# Binding the Leu80 strand and the termini of ribosomal protein L27

The site on ribosomal protein L27 from Monodopsidaceae posed a mixed chemical problem. Nonpolar side chains from its strands and both chain ends lay beside arginines and exposed backbone groups, so a binder had to cover greasy surface while leaving polar atoms with partners.

Target sequence: MGIIKPGKVVVVLAGRYAGKKAVVVKALDEGSVDKRFPHAIVCGIDVAPRKVTRSMNKKTIKRKSKVKPFVKAINYTHILPTRYVVDIDLKKAEEPTDDRKALKRAIRKTLEERYLDQASIAAKSERKSQGTAYFYKKLRF

Starting binder, 65 residues: SLLERIKRRGYRIMRRVFEKSLKRELKRFKRDKKKGKYKGMSVKDFLRYKERKFEEMMEDILRED

Predicted starting complex, target first:
């Protein structure tokens, strides 16, 4: 299945993180030894960063750009793929780890750095720039 | 196709979430309207607006590029 692939933005449909946006890190179409059903490892945003402006001081920017991430294996039936893609390096979440808190802290740093870098980057790739902005924006209807 | 089945299932789940949220928002709207807010906007107008916003969001998510 090519629609669920690394870099794809998805919406979580069930569980604690229902309604949250995430990025596919690893797609396991045939499952794994531990999970014998199609699933994906995703990195998502539980609490989105707030808007930052160029007029803010650095302390304010750091406070408002905080991101609360999550890393989770999610059954394909519980994700909704979107048309959006991102180019964020989240490969560290592909592998199992003994220290989940350290992984979460590292992912948080990566996401916070990318969020701030987004504000300074001209639209280098219009598609990926739109996907990154979409990913960080809380889902509302 | 498999893609279309995933999209239809996702749409159904998202609609269920939307309808639960809408019940609370409708109560709030009716209370505020009783206080004199939203003159000229009926309950029907409110529901039509919310339905349009939901459909716009789902179309954006499910559209193929």
């Amino acid at each position: 299945m090519g629609i669920i692939k690394p870099g794809k933005v998805v919406v979580v449909l069930a569980g604690r993180y229902a309604g949250k946006k995430a990025v596919v890190v690893k797609a396991l179409d045939e499952g794994s030894v531990d999970k014998r059903f199609p699933h994906a490892i995703v990195c998502g945003i539980d609490v989105a960063p707030r808007k930052v402006t160029r007029s803010m001081n650095k302390k304010t920017i750091k406070r408002k750009s905080k991101v609360k991430p999550f890393v989770k294996a999610i059954n394909y039936t519980h994700i909704l793929p979107t048309r959006y893609v991102v180019d964020i390096d989240l490969k560290k979440a592909e592998e199992p780890t003994d220290d989940r808190k350290a992984l979460k802290r590292a992912i948080r740093k990566t996401l916070e750095e990318r969020y701030l870098d987004q504000a300074s980057i001209a639209a280098k790739s219009e598609r990926k720039s739109q996907g990154t902005a979409y990913f960080y924006k809380k889902l509302r209807f | 196709s498999l893609l279309e089945r995933i999209k239809r299932r996702g749409y159904r789940i998202m609609r269920r979430v939307f309808e639960k949220s809408l019940k609370r928002e409708l109560k709030r709207f009716k209370r505020d309207k009783k206080k004199g807010k939203y003159k000229g906007m009926s309950v029907k107008d409110f529901l039509r607006y919310k339905e349009r916003k939901f459909e716009e969001m789902m179309e954006d998510i499910l559209r193929e590029d």

The binder met the site with two helices and a short tail. All structures and outcomes here were computed, and experiments might show different effects on binding.

## The second helix and the tail

The first design was K50G/I61Y. Binder Lys50 had hydrogen-bonded to the backbone of target Phe141, while Ile61 had rested against target Leu80 and Thr82 and made a backbone hydrogen bond with target Arg83. The predicted verdict was a severely impaired binder. No reliable pose emerged. Tyrosine may have been too bulky, or glycine may have loosened the helix.

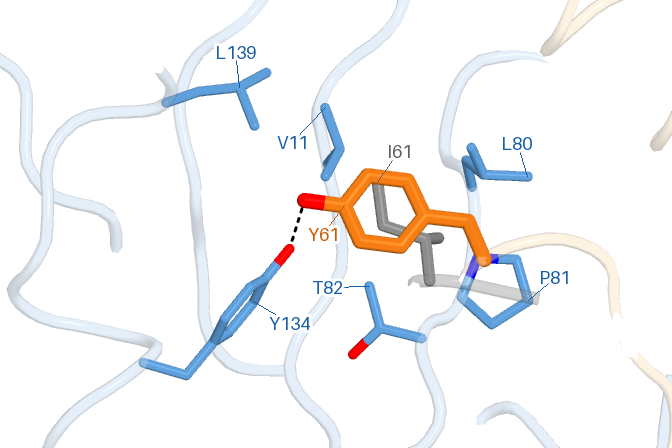
I61Y near target Val11, Leu80 and Thr82, with the old side chain gray, the new one orange and target residues blue. Each close-up shows one of several predicted models, with close polar atoms joined by dashes; the text counts only contacts that most of the models share.

In L3F/I6V/M57I, the original residues had touched target Ile3, Pro81 and the Leu139/Phe141 pair, respectively. Per the model, these substitutions probably left affinity unchanged. Binder Phe3 kept its partner, Val6 only grazed target Leu80, and Ile57 lay against target Arg140 and Phe141. Small gains and losses elsewhere may have cancelled.

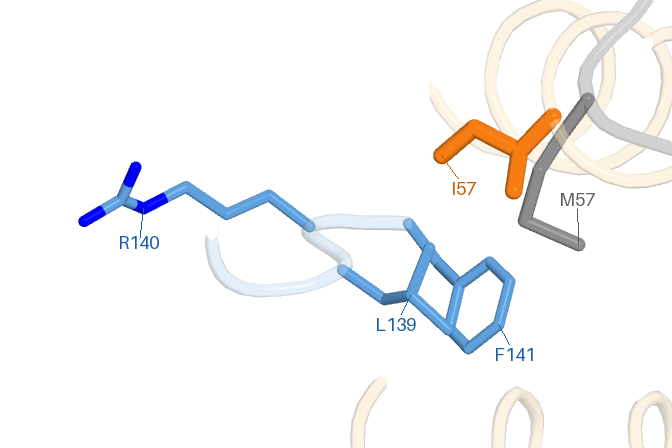
M57I beside target Leu139, Arg140 and Phe141.

D60E/I61E changed neighbors. Binder Asp60 had formed a salt bridge with target Arg83 and a hydrogen bond with target Tyr84, next to Ile61 on target Leu80 and Thr82. The resulting binder was predicted to be far looser than the working design, and could not be placed with confidence. Burying a carboxylate in place of isoleucine was a plausible cost.

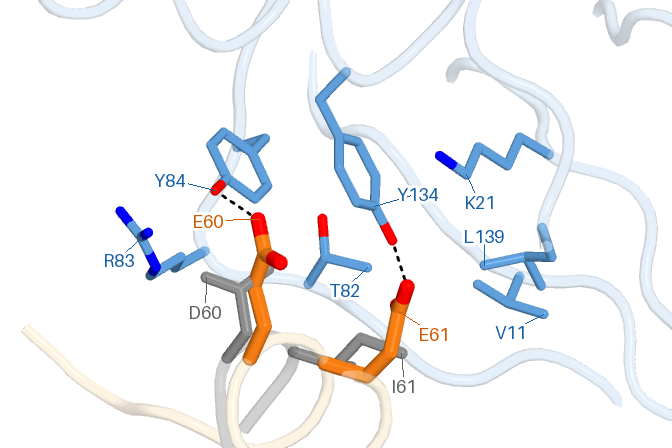
D60E/I61E among target Val11, Thr82, Arg83 and Tyr84.

L62F/D65Q replaced a leucine lying on target Leu80 and an aspartate paired with target Arg83 and Arg127. The computed verdict was an equivalent binder. Binder Phe62 still covered target Leu80, and Gln65 hydrogen-bonded to target Arg127 and the backbone of target Arg83. The terminal side chain apparently did not need a charge.

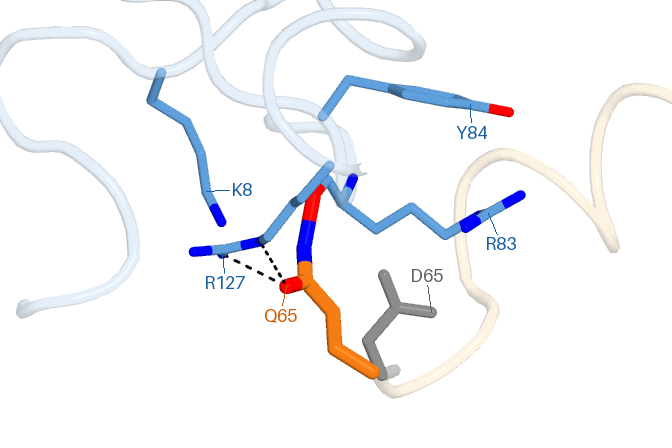
D65Q near target Arg83 and Arg127.

E55K/D60E/D65N altered Glu55, which had no steady partner, and both aspartates that bridged to target Arg83. The model suggested no real change in affinity. Binder Lys55 stayed free, Glu60 kept the hydrogen bond to target Tyr84 and reached target Tyr134, and Asn65 hardly met target Arg83. The salt bridges thus seemed dispensable, and tolerance of D60E here cast suspicion on I61E in the earlier pair.

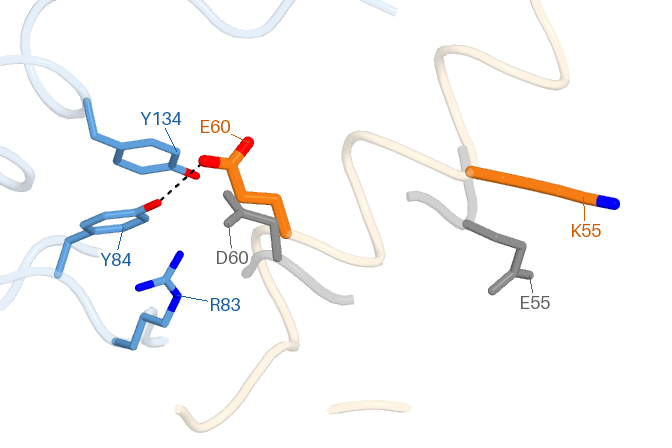
D60E and E55K, shown with target Arg83, Tyr84 and Tyr134.

## The first helix and the target's N-terminus

I6V/L62R/D65T changed residues that had engaged target Pro81, Leu80 and the Arg83/Arg127 pair, respectively. This design was expected to bind more loosely than the working design. Binder Val6 retained its partner, but Arg62 found none and Thr65 only brushed target Arg83. Since I6V and loss of the terminal charge had each been tolerated, arginine in place of a nonpolar residue was the likeliest cause.

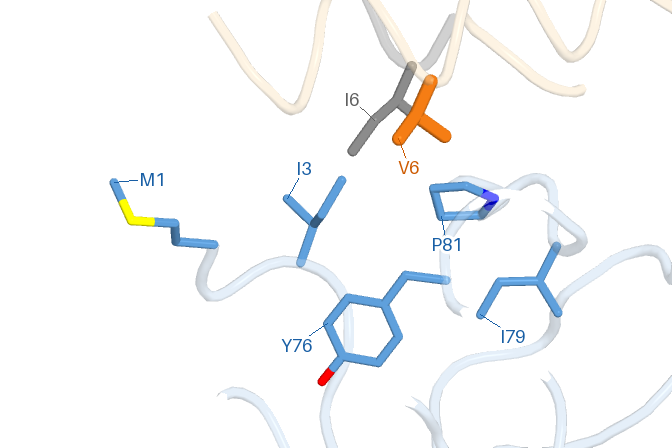
I6V near target Ile3, Tyr76, Ile79 and Pro81.

I6L/R63W/D65Y replaced Ile6 on target Pro81, Arg63 lying against the like charge of target Arg83, and the salt-bridging Asp65. The prediction was an impaired binder. Binder Leu6 and Trp63 kept the old partners, Tyr65 scarcely reached target Arg83, and Ile61 lost its backbone hydrogen bond. Bulky rings may have displaced the tail, although no substitution was isolated.

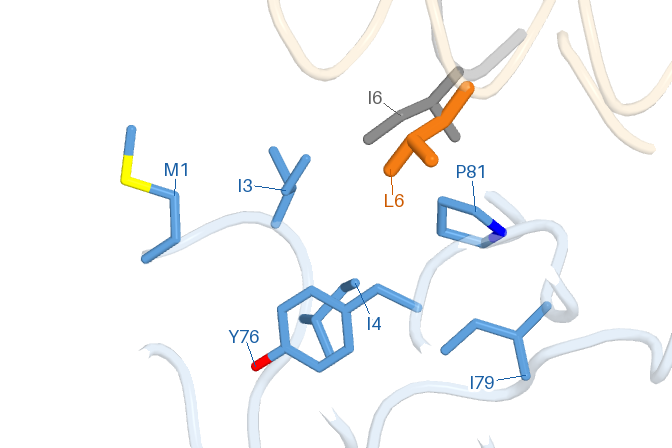
I6L near target Ile3, Ile4, Tyr76 and Pro81.

In I6M/K53R, binder Ile6 had touched target Pro81, and Lys53 had lacked a steady contact. Per the model, the pair probably raised affinity, and it became the working design. Binder Met6 spread across target Ile3, Tyr76, Ile79 and Pro81, whereas Arg53 just grazed target Phe141. Methionine's long, flexible chain seemed to reach surface that the shorter branched residues had missed.

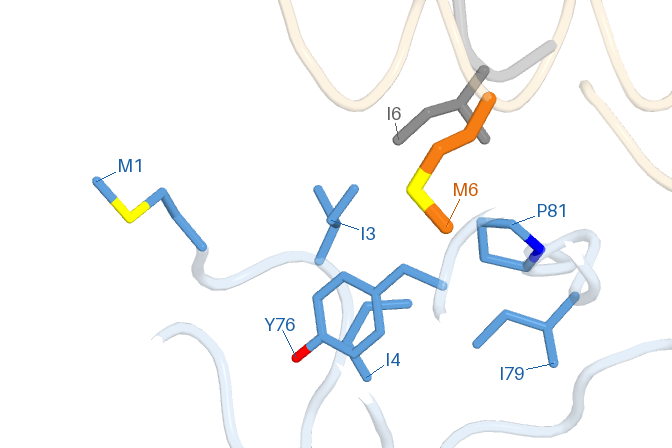
I6M among target Ile3, Tyr76, Ile79 and Pro81.

## The central strands and their flanks

M14V/I61Y/R63I changed Met14, which had lain on target Leu13, Leu139 and Phe141, along with Ile61 on target Leu80 and Thr82 and Arg63 on target Arg83. The result was predicted to bind far more loosely than the working design, with no dependable pose. This repeat with Tyr61 suggested a poor fit for the ring, though shortening Met14 could also have left a gap.

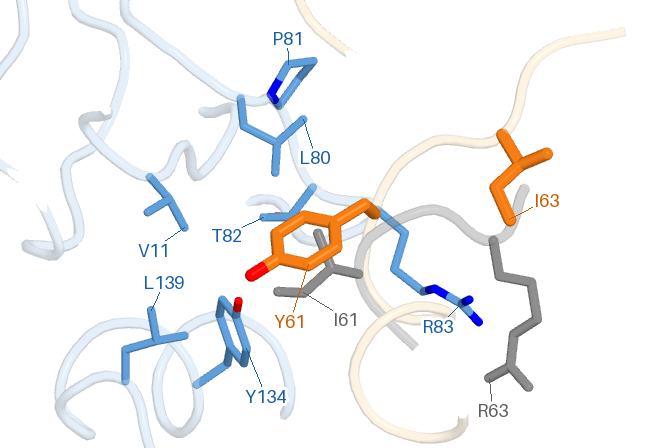
I61Y and R63I near target Val11, Leu80, Thr82 and Arg83.

L2A/R53M removed a contact with target Ile3 and a glancing one with target Phe141. The modelled verdict was an equivalent binder. Binder Ala2 barely reached target Ile3 and Met53 had no steady partner. Arg53 therefore looked unnecessary, pointing to Met6 as the source of the earlier gain.

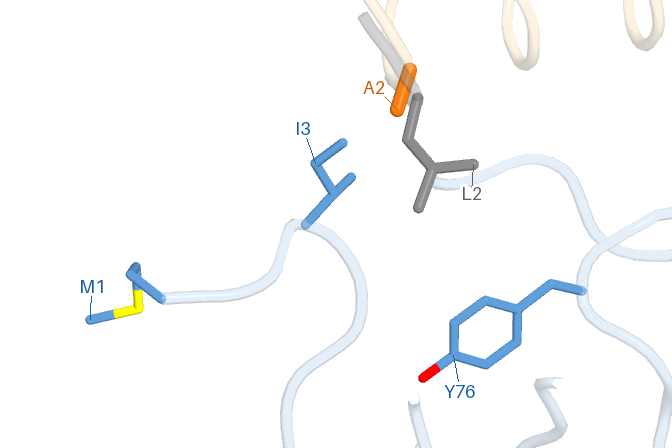
L2A near target Met1, Ile3 and Tyr76.

R53L/R63A replaced the arginines that had skimmed target Phe141 and leaned on target Arg83. Affinity probably stayed level, according to the model. Binder Leu53 made no steady contact and Ala63 hardly any. Relief of charge repulsion may have offset the loss of Ile61's backbone hydrogen bond and Leu62's contact with target Leu80.

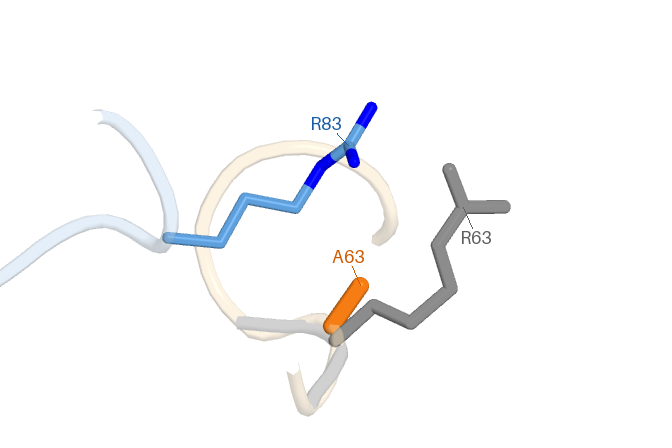
R63A beside target Arg83.

F18Y/L62G/R63H altered residues resting on target Phe141, Leu80 and Arg83, respectively. This binder was computed to be far looser than the working design. Binder Tyr18 and His63 kept those partners, but Gly62 instead made a backbone hydrogen bond with target Pro81, Glu64 reached target Ile3, and Met6 left target Tyr76 and Ile79. Glycine may have let the helix end rearrange, though the added hydroxyl on Tyr18 could have contributed.

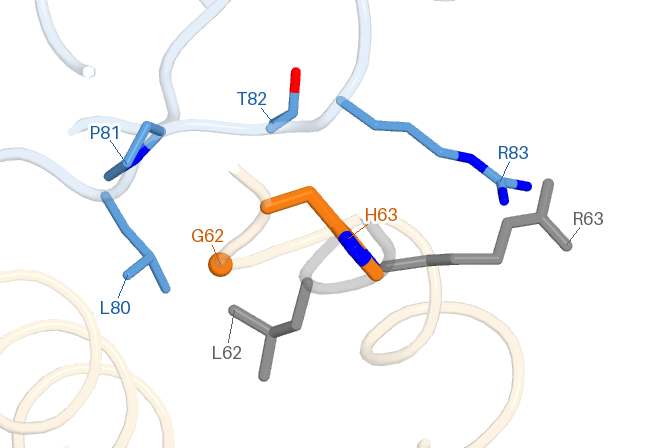
L62G and R63H near target Leu80, Pro81 and Arg83, with the old binder laid onto the new pose.

## The target's two chain ends

L2H/K50R changed Leu2 on target Ile3 and Lys50, the hydrogen-bond donor to target Phe141. The predicted verdict was an equivalent binder. Binder His2 shifted to target Met1, and Arg50 kept the bond, joined by Arg53. Although Met6 and Phe54 lost some packing, these edges seemed able to absorb the change.

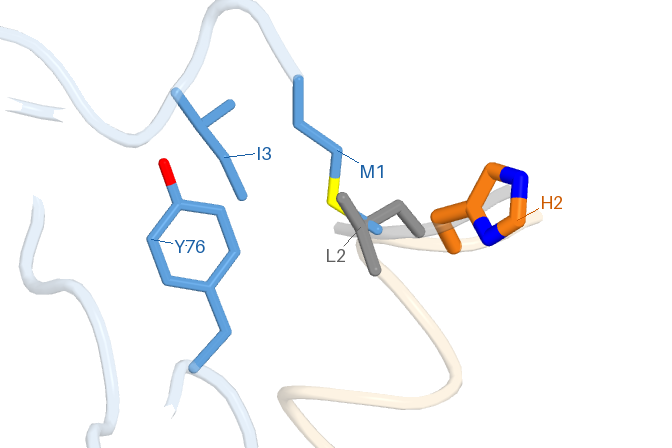
L2H near target Met1, Ile3 and Tyr76.

M6F/K7E/F54T replaced Met6 in the patch around target Pro81, Lys7 at the fringe of target Leu80, and Phe54 on target Phe141. Per the model, it probably lowered affinity sharply. No trustworthy pose remained. A rigid ring at position 6, a charge reversal at 7 or a lost ring at 54 could each have been responsible.

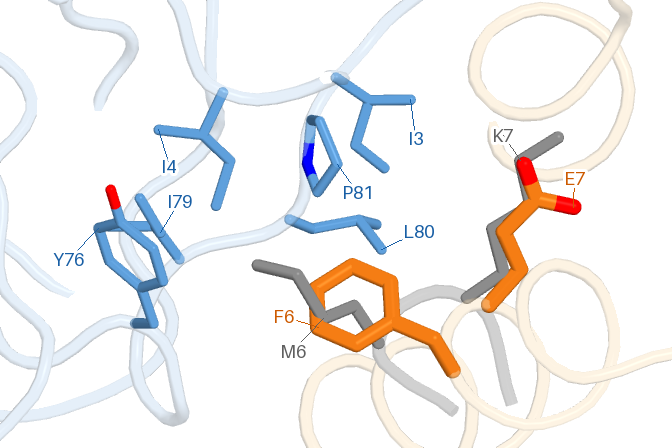
M6F and K7E near target Ile3, Tyr76, Leu80 and Pro81.

L2E/K50V again changed the binder's contacts with target Ile3 and the backbone of target Phe141. It was expected to bind about as tightly as the working design. Binder Glu2 still touched target Ile3. Val50 had no partner, but Arg53 took over the hydrogen bond, which may explain why Lys50 was expendable here.

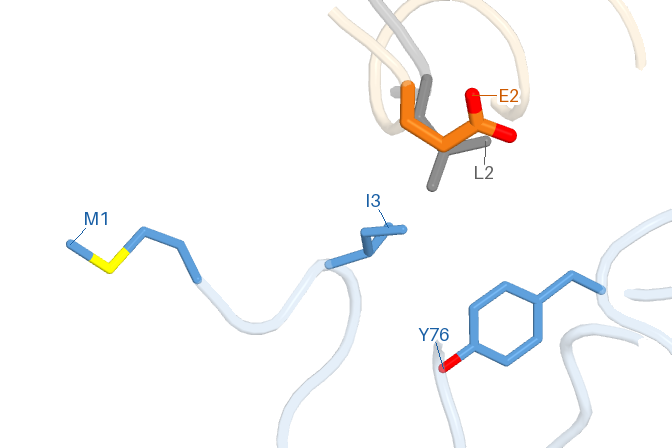
L2E near target Met1, Ile3 and Tyr76.

## Around target Leu80 and Phe141

V17M/R48E/I61M changed Val17 on target Phe141, Arg48 with no steady partner, and Ile61 on target Leu80 and Thr82. The predicted verdict was a greatly improved binder, and it became the working design. Binder Met17 stayed on target Phe141 and Glu48 remained free. Met61 kept the old contacts, including the backbone hydrogen bond, and extended to target Val11. Flexible nonpolar reach seemed to suit a spot where tyrosine and glutamate had fared badly, but the three substitutions were never separated.

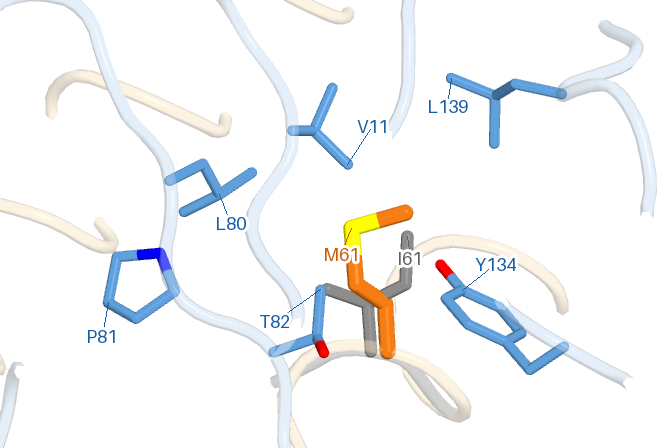
I61M among target Val11, Leu80 and Thr82.

F18W/F54Y/M58A replaced both phenylalanines on target Phe141 and a methionine brushing target Leu80. The model indicated a probable drop in affinity. Binder Trp18 kept its contact, Tyr54 and Ala58 had no steady partners, and Met14 moved from target Leu13 and Leu139 to target Leu80. The altered rings and smaller Ala58 may have upset the packing of this cluster.

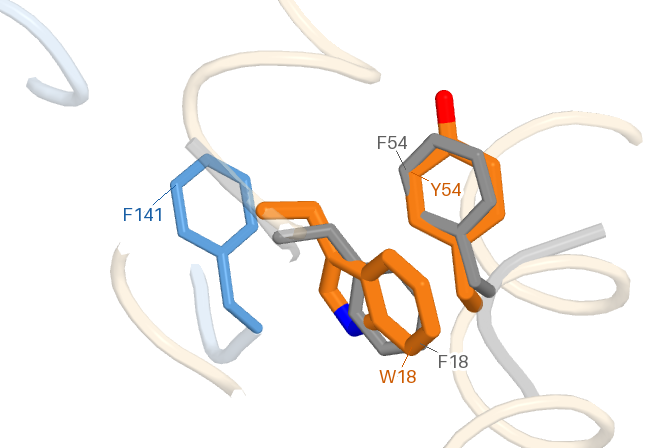
F18W and F54Y around target Phe141.

E19R/E25D/L62M changed the unengaged Glu19, Glu25 at the edge of target Phe141, and Leu62 on target Leu80. It was predicted to bind as tightly as the working design. Each new residue behaved like its predecessor, and Met62, like phenylalanine before it, apparently supplied enough nonpolar surface.

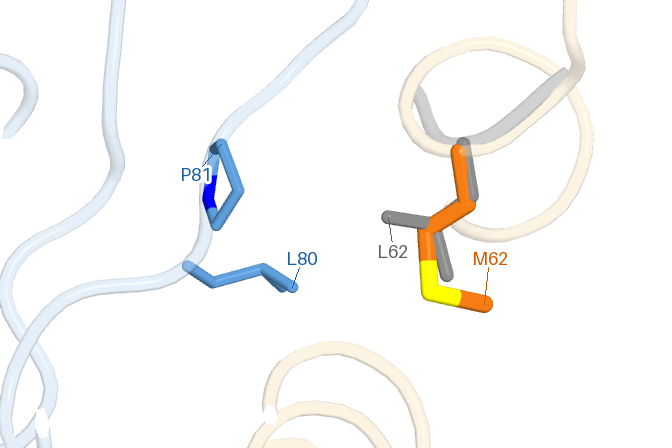
L62M beside target Leu80 and Pro81.

R9K/S21T/M58Y replaced Arg9, hydrogen-bonded to the backbone of target Thr77, and residues lightly touching target Phe141 and Leu80, respectively. The computed verdict was an impaired binder. Those contacts survived, but binder Met14 lost target Leu13 and Met61 lost target Leu80. Tyr58 may have crowded its neighbors, though the contacts did not settle the cause.

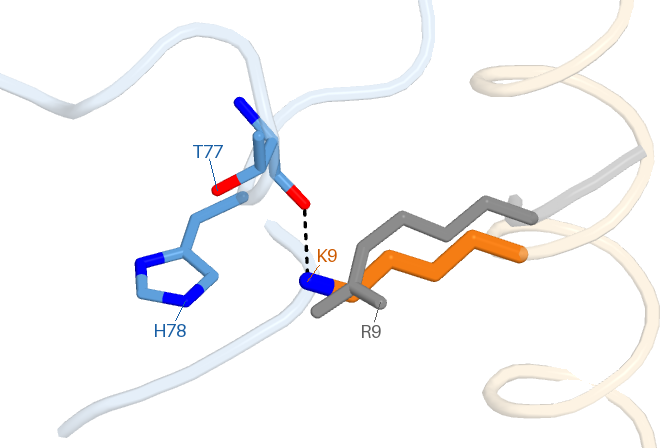
R9K near target Thr77 and His78.

## What the site wants

The best design carried I6M/V17M/R48E/K53R/I61M and was predicted to bind far better than the start, with a confidently modelled interface.

Final sequence: SLLERMKRRGYRIMRRMFEKSLKRELKRFKRDKKKGKYKGMSVKDFLEYKERRFEEMMEDMLRED

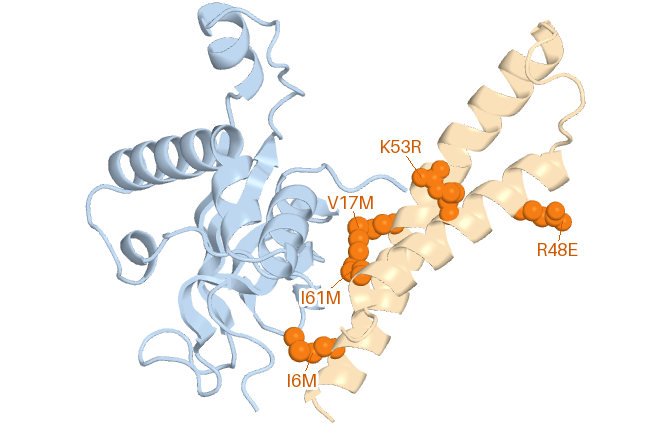
The final complex, with the target pale blue, the binder pale orange and side chains that differ from the start as orange spheres.

The predictions favored long, flexible, nonpolar side chains at two binder positions: Met6 over target Tyr76 and Pro81, and Met61 across target Val11, Leu80 and Thr82. Between them lay binder Ile13 and Met14 on target Leu13, while Met17, Phe18, Phe54 and Met57 gathered around target Phe141. Position 62 accepted leucine, methionine or phenylalanine against target Leu80.

Polar contacts looked more negotiable. Binder Arg9, Lys50 and Asp60 supplied hydrogen bonds in the final model, but positions 2, 50, 53, 60 and 65 all tolerated changes, and the salt bridges appeared optional.

The predictions argued against tyrosine or glutamate at binder position 61, glycine or arginine at 62, phenylalanine at 6, large aromatics in the tail, and replacing Met14, Phe18, Phe54 or Met58. All these warnings came from combined substitutions, and those for position 61 had the most consistent support.